Interviewer: The target is the recombination regulator RecX from Peptostreptococcaceae, possibly one domain of it: MGIITKIEQQKRNDDRVNIYVDDKFFIAIFKELVYTFNLKKGNEINEEELKPILDDEMYIKAKNKALNILSHADQSEKKIKRKTIIRI

The starting minibinder is: SDSKLLEALEKNLSPDEKRKVLEVLESFNLSDDVKKEVSELIKNAEEIKKMSDEELESLRSKLFKKFPNEDVSALNQIIFIIIYSSR

Modelled complex:
Amino acid sequence: MGIITKIEQQKRNDDRVNIYVDDKFFIAIFKELVYTFNLKKGNEINEEELKPILDDEMYIKAKNKALNILSHADQSEKKIKRKTIIRI
Amino acid sequence: SDSKLLEALEKNLSPDEKRKVLEVLESFNLSDDVKKEVSELIKNAEEIKKMSDEELESLRSKLFKKFPNEDVSALNQIIFIIIYSSR
Repeated sequence: MGIITKIEQQKRNDDRVNIYVDDKFFIAIFKELVYTFNLKKGNEINEEELKPILDDEMYIKAKNKALNILSHADQSEKKIKRKTIIRI
Repeated sequence: SDSKLLEALEKNLSPDEKRKVLEVLESFNLSDDVKKEVSELIKNAEEIKKMSDEELESLRSKLFKKFPNEDVSALNQIIFIIIYSSR
């Protein structure tokens, strides 16, 4: 895949970082994953290493989306609606 | 529209690839413009699987210039799903 050339914190989201590979933006992930997977400038990143990182990113995003729905329901447990972009 | 995206998924991806792409789409709040780009990537999946590293870099550069970072992140994850299944 390539070499991590920059990891920078997002200005508007303290919990997220931008990962640059070969001097180009590649992905944005939660900052905690940088520590979990020990991502550093200069490290090579391959497809096999990327898979668990992206799996965890999607899990955290799904969890945060669910928590936000519960928060807007004002602690009501009668109907919690999951927002889904696409259903087949 | 979403029906055209679903059709592209069914026609061009394996069941495992489809499931993973749907997980990405559900985890992001993508605009219709980005969903249209996803459909194009999916329709070109066989070509993308055969791309060299240089061709893939060119594709990523075009997306980087066209879309904001969160949308590029989703698009690169979808490209990865397509490529990883072939490698």

Designer: None of these binders has been made or tested, so every structure and binding effect is a prediction.

Interviewer: The first candidate is F28L. What does the binder's Phe28 touch?

Designer: It sits in a loop, against the target's Lys61. With leucine, predicted affinity is about the same, and the starting design remains the current lead. Leu28 has no lasting contact, but binder Ser27 gains a hydrogen bond to target Lys61. Such shifts nearby may offset the lost ring.

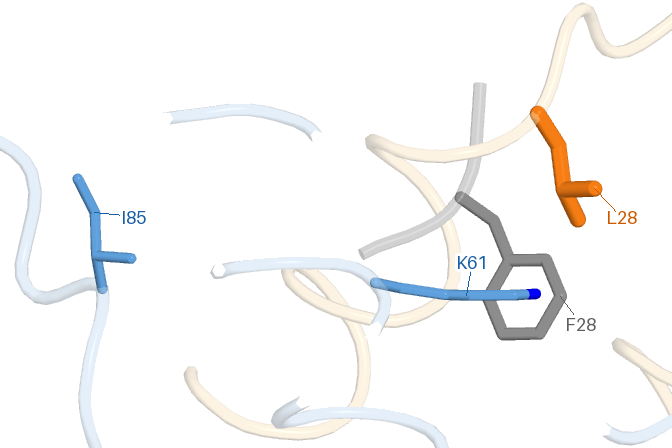
F28L near target Lys61 and Ile85, with the old side chain gray, the new one orange and target residues blue. The close-ups each come from a single predicted structure, whose polar contacts are dashed; some don't hold up in repeat predictions, and the text doesn't count them.

Interviewer: What about N69I/Y84Q?

Designer: Both are in binder helix 5, where Asn69 rests on target Phe25 and Tyr84 on target Glu47 and Lys51. Predicted affinity is lower, and the pair is dropped. No reliable bound arrangement emerges, so the substitutions can't be judged separately.

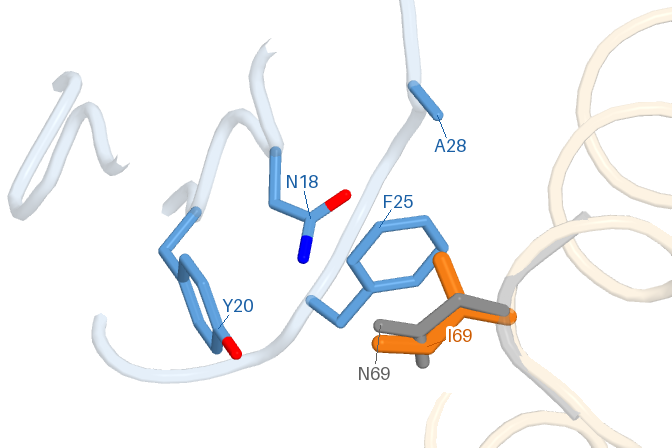
N69I overlaid on the earlier pose, near target Asn18, Tyr20, Phe25 and Ala28.

Interviewer: And D2Y/L22E?

Designer: The binder's Asp2, in helix 1, has no regular partner, while Leu22, in helix 2, touches target Ile88. This candidate has lower predicted affinity and is set aside. Its placement is uncertain. A charge may suit that nonpolar contact poorly, though Tyr2 could also contribute.

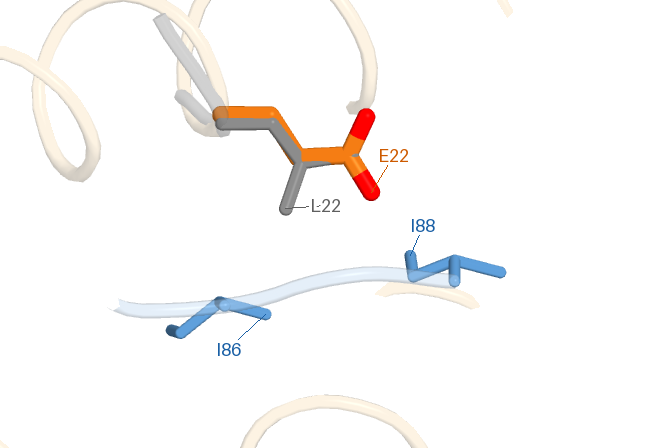
L22E overlaid on the earlier pose, near target Ile86 and Ile88.

Interviewer: How does N69P/I83V fare?

Designer: In binder helix 5, Asn69 lies against target Phe25, and Ile83 only grazes target Glu47. Predicted affinity is higher, making this the current lead. Pro69 keeps the Phe25 contact, Val83 has no stable partner, and binder Glu70 loses its salt bridge to target Lys61. Those contacts don't explain the gain. Proline might steady the beginning of the helix, but neither substitution can take the credit alone.

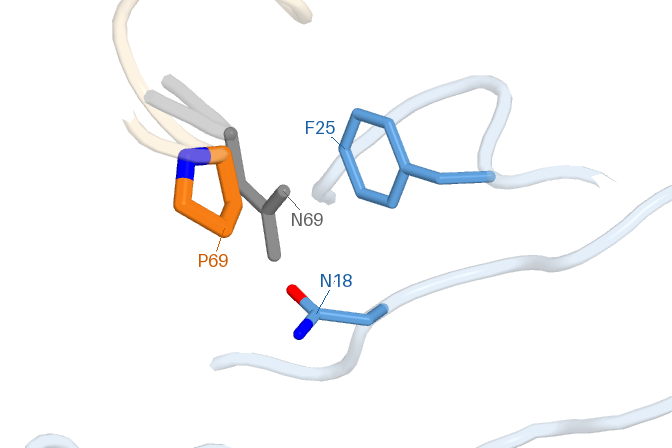
N69P beside target Asn18 and Phe25.

Interviewer: Next is F28K/Q77E.

Designer: The binder's Phe28 meets target Lys61, and Gln77, in helix 5, leans on target Leu54. Predicted affinity is much lower, so neither is kept. The complex can't be modelled with confidence. Plausibly, Lys28 is repelled by Lys61, or the charge of Glu77 is costly to bury against leucine.

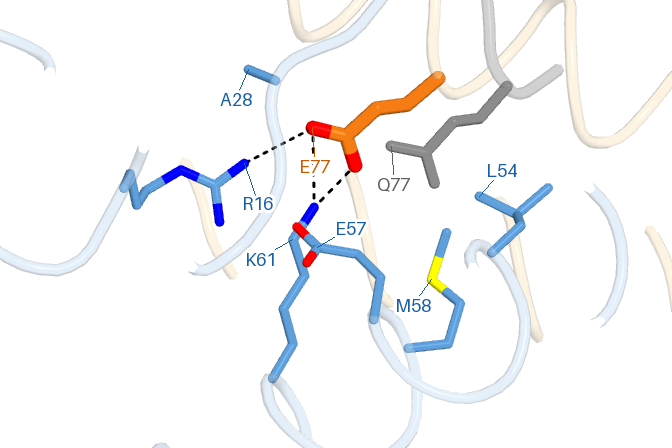
Q77E with target residues including Leu54, Glu57, Met58 and Lys61.

Interviewer: What happens with S85F?

Designer: The binder's Ser85 lies in the loop after helix 5, with no consistent target contact. Phenylalanine lowers predicted affinity, and serine stays. There is no dependable pose to show why, but a position that touches little is evidently not free to take any side chain.

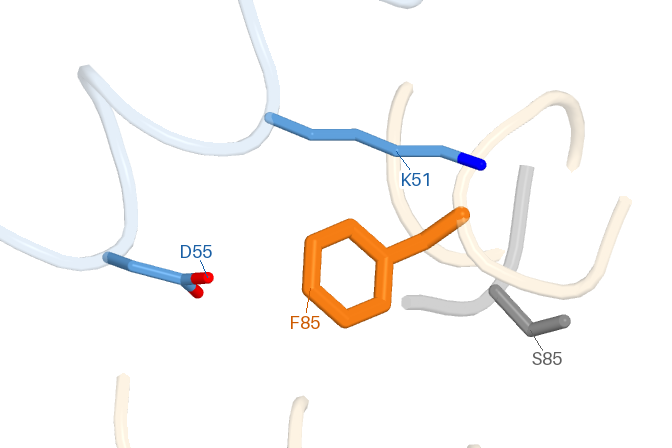
S85F near target Lys51 and Asp55.

Interviewer: And S73T?

Designer: Ser73, in binder helix 5, nestles against target Ile27 and Ala28 and hydrogen-bonds to the Ala28 backbone. Predicted affinity is far lower, and the substitution is discarded. No clear binding mode appears. Threonine retains a hydroxyl, so I suspect its extra methyl group doesn't fit so close to the target's strand.

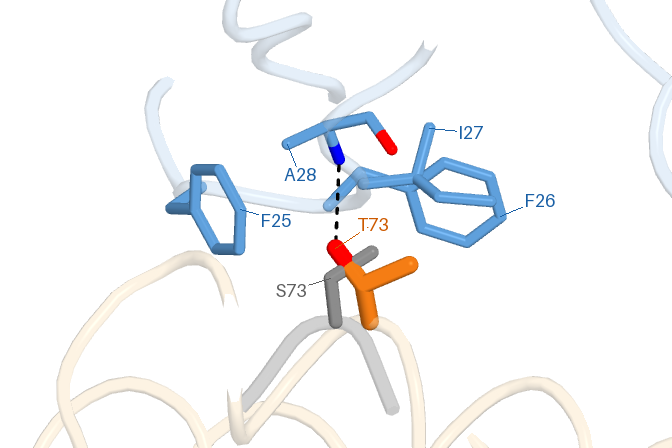
S73T facing target Phe25, Phe26, Ile27 and Ala28.

Interviewer: What does S27A do?

Designer: Ser27, in binder helix 2, touches target Met58 and Lys61 in the current lead. With alanine, predicted affinity is much higher, and this candidate takes over. Ala27 has the same partners, so new contacts aren't the explanation. Alanine favors helices more than serine does, and it probably sits better against methionine without a hydroxyl to bury.

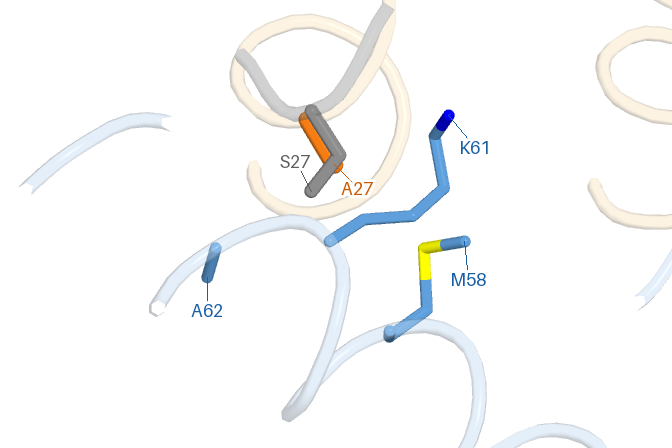
S27A beside target Met58, Lys61 and Ala62.

Interviewer: Take N76I/Q77Y.

Designer: These are neighbors in binder helix 5. Asn76 hydrogen-bonds to the backbone of target Phe26, and Gln77 contacts target Leu54. Together they give far lower predicted affinity and aren't retained. Ile76 rests on Phe26 without the hydrogen bond, while Tyr77 touches Leu54 and Met58 and bonds to the Leu54 backbone. Leaving a backbone group on the target's strand without its partner may be the cost, but the pair doesn't isolate that.

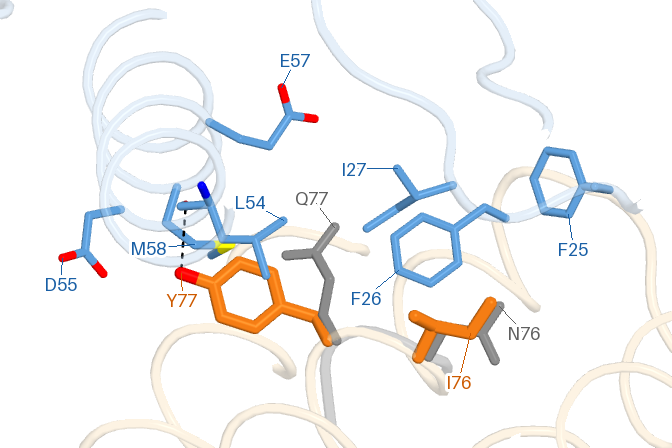
N76I/Q77Y with target residues including Phe26, Ile27, Leu54 and Met58.

Interviewer: What about S73T, now with Ala27 in the binder?

Designer: Binder Ser73 still lies against target Ile27 and Ala28, bonded to the latter's backbone. Once again predicted affinity is much lower, and the current lead stands. The pose is again unresolved, which suggests a local problem that Ala27 can't make up for.

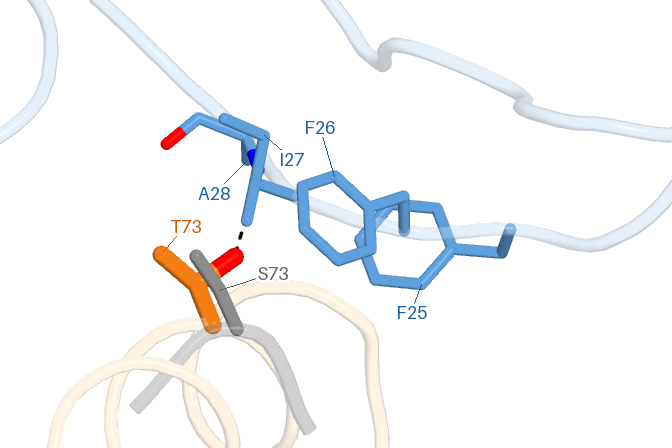
S73T opposite target Phe25, Phe26, Ile27 and Ala28.

Interviewer: And F28W/E70W?

Designer: The binder's Phe28 now contacts target Met58 as well as Lys61. Glu70, in binder helix 5, has a hydrogen bond to target Gln10 and a salt bridge to target Arg16. Predicted affinity falls sharply, so both are left behind. No convincing complex forms. Tryptophan can't replace that salt bridge, and either large ring might crowd the interface.

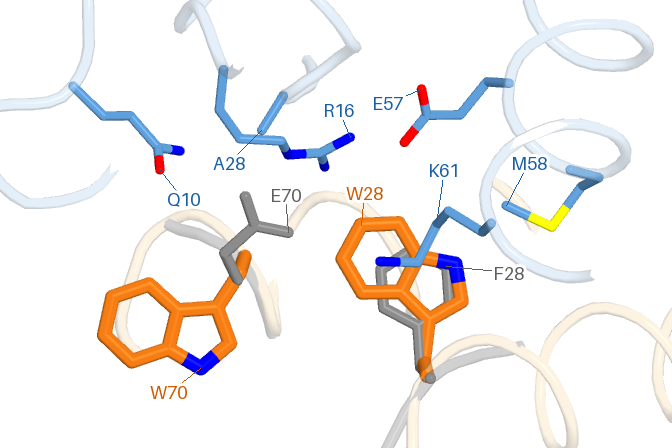
F28W/E70W overlaid on the earlier pose, with target residues including Gln10, Arg16, Met58 and Lys61.

Interviewer: How about N29M/E70V?

Designer: Asn29, in a binder loop, just brushes target Lys65, and binder Glu70 pairs with target Gln10 and Arg16. The result is much lower predicted affinity, and the current lead is unchanged. The binder's position is unclear. Both candidates that remove Glu70 fare badly, suggesting its carboxylate matters, although each carries a second substitution.

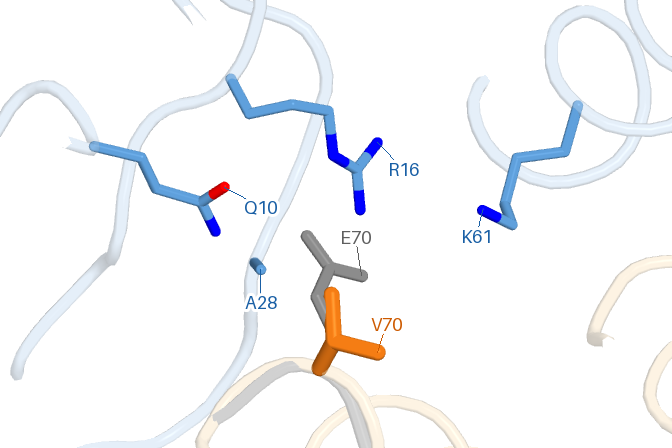
E70V overlaid on the earlier pose, near target Gln10, Arg16, Ala28 and Lys61.

Interviewer: What comes of E26P/Y84F?

Designer: Glu26, in binder helix 2, makes a backbone hydrogen bond with target Lys65. Binder Tyr84 now both rests on target Glu47 and hydrogen-bonds to it. Predicted affinity is far lower, and the pair goes no further. Without a trustworthy pose I can only infer why: proline may distort the helix, and phenylalanine lacks the hydroxyl for bonding to Glu47.

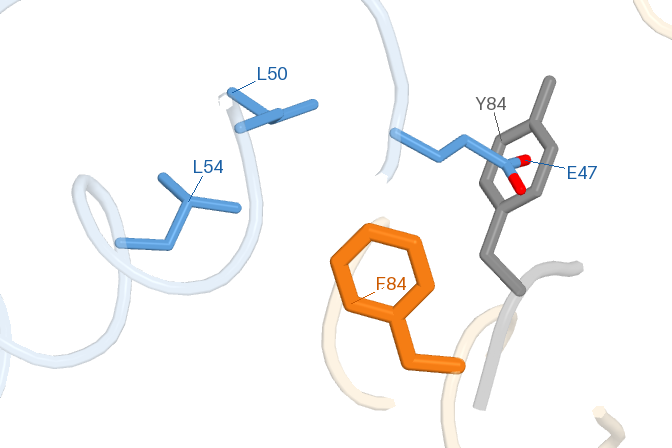
Y84F near target Glu47, Leu50 and Leu54.

Interviewer: And Q77W?

Designer: The binder's Gln77 touches only target Leu54. Tryptophan gives much higher predicted affinity, and this becomes the current lead. Trp77 reaches target Ile27, Leu50, Ile53 and Leu54, and binder Ile81 now meets Leu54 too. The broad ring appears to fill a hydrophobic patch between the target's strand and helix. The earlier Tyr77 reaches only Leu54 of those four, but it comes with N76I, so the two rings aren't cleanly compared.

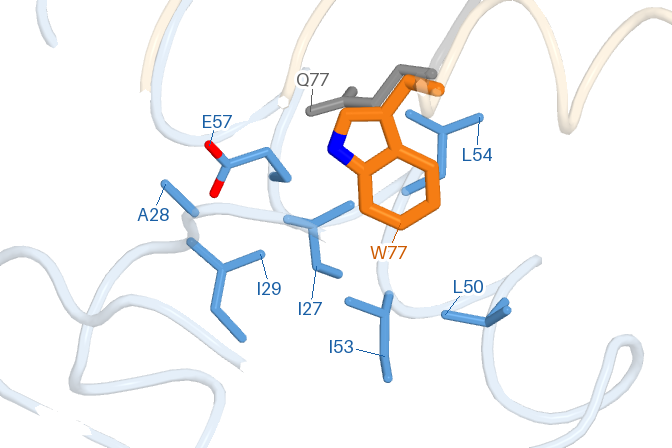
Q77W with target residues including Ile27, Leu50, Ile53 and Leu54.

Interviewer: Next comes R60T/S61A.

Designer: Both lie in binder helix 4. Arg60 stretches against target Phe26, and Ser61 makes only glancing contact with target Lys24. Predicted affinity is much lower, so the old residues stay. Neither new side chain holds a target contact, though binder Tyr84 picks up target Lys51. Threonine is probably too short to cover Phe26 as arginine does, but Ala61 may share the blame.

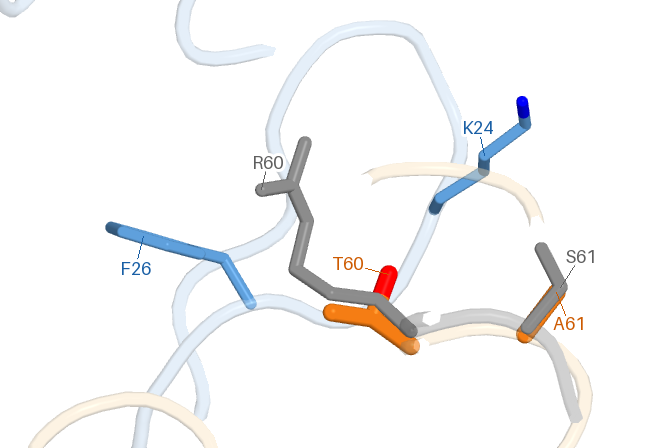
R60T/S61A near target Lys24 and Phe26.

Interviewer: What about S73Y?

Designer: In the current lead, binder Ser73 touches target Phe25, Ile27 and Ala28, keeping its hydrogen bond to the Ala28 backbone. With tyrosine, predicted affinity is far lower, and serine remains. No well-defined complex results. Like threonine, tyrosine is larger than serine, which fits a site with little spare room.

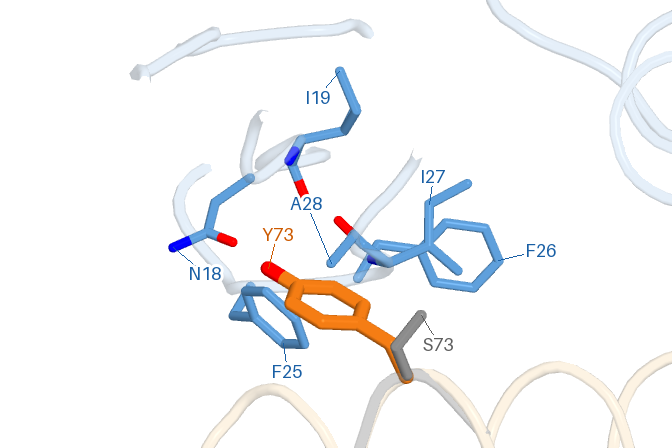
S73Y overlaid on the earlier pose, with target residues including Phe25, Phe26, Ile27 and Ala28.

Interviewer: And I81R?

Designer: Ile81, in binder helix 5, lies on target Leu54. Predicted affinity is essentially unchanged, and the current lead keeps isoleucine. Arg81 preserves the Leu54 contact and adds a salt bridge to target Asp55, while binder Ala27 loses touch with target Lys61. An exposed salt bridge often gains little, since water already satisfies both charges.

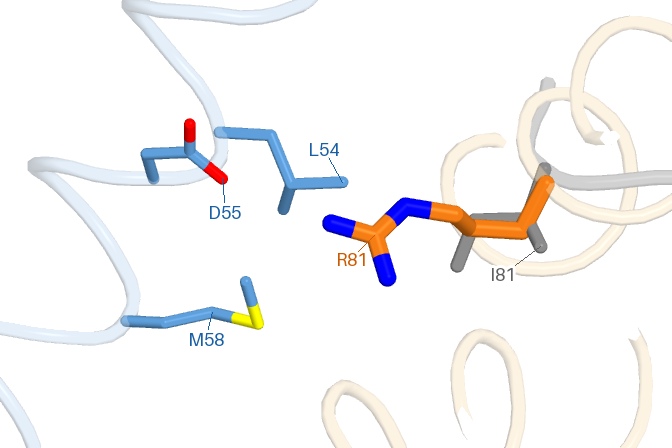
I81R beside target Leu54, Asp55 and Met58.

Interviewer: Which design is best overall?

Designer: The one carrying S27A/N69P/Q77W/I83V, with a confidently modelled interface and much higher predicted affinity than the start: SDSKLLEALEKNLSPDEKRKVLEVLEAFNLSDDVKKEVSELIKNAEEIKKMSDEELESLRSKLFKKFPPEDVSALNWIIFIIVYSSR

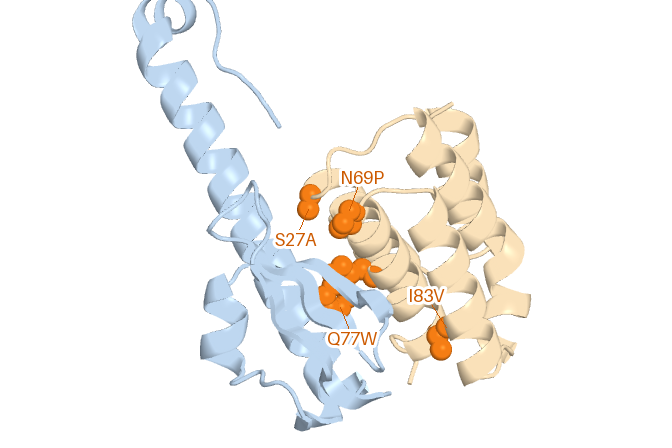
The final complex, with the target pale blue, the binder pale orange and side chains that differ from the start as orange spheres.

Interviewer: What does this target want from a binder?

Designer: The predictions favor a helix that supplies bulk and small polar groups in distinct places. Binder position 77 wants a large hydrophobic ring over target Ile27, Leu50, Ile53 and Leu54, with binder Phe80 covering more of that helix. Position 27 prefers alanine to serine against target Met58. At position 73, they favor a small serine bonded to the target's Ala28 backbone, and binder Phe64, Pro69 and Val72 cover target Phe25 nearby.

Less certainly, because the evidence comes from paired substitutions, they favor keeping binder Asn76 for the target's Phe26 backbone, Arg60 for that residue's ring, Glu70 for target Gln10 and Arg16, and Tyr84 for target Glu47. Position 28 tolerates leucine and position 81 arginine, without predicted gain. They argue against enlarging Ser73 or putting phenylalanine at 85 and, more tentatively, against charges at 22, 28 or 77 and proline at 26.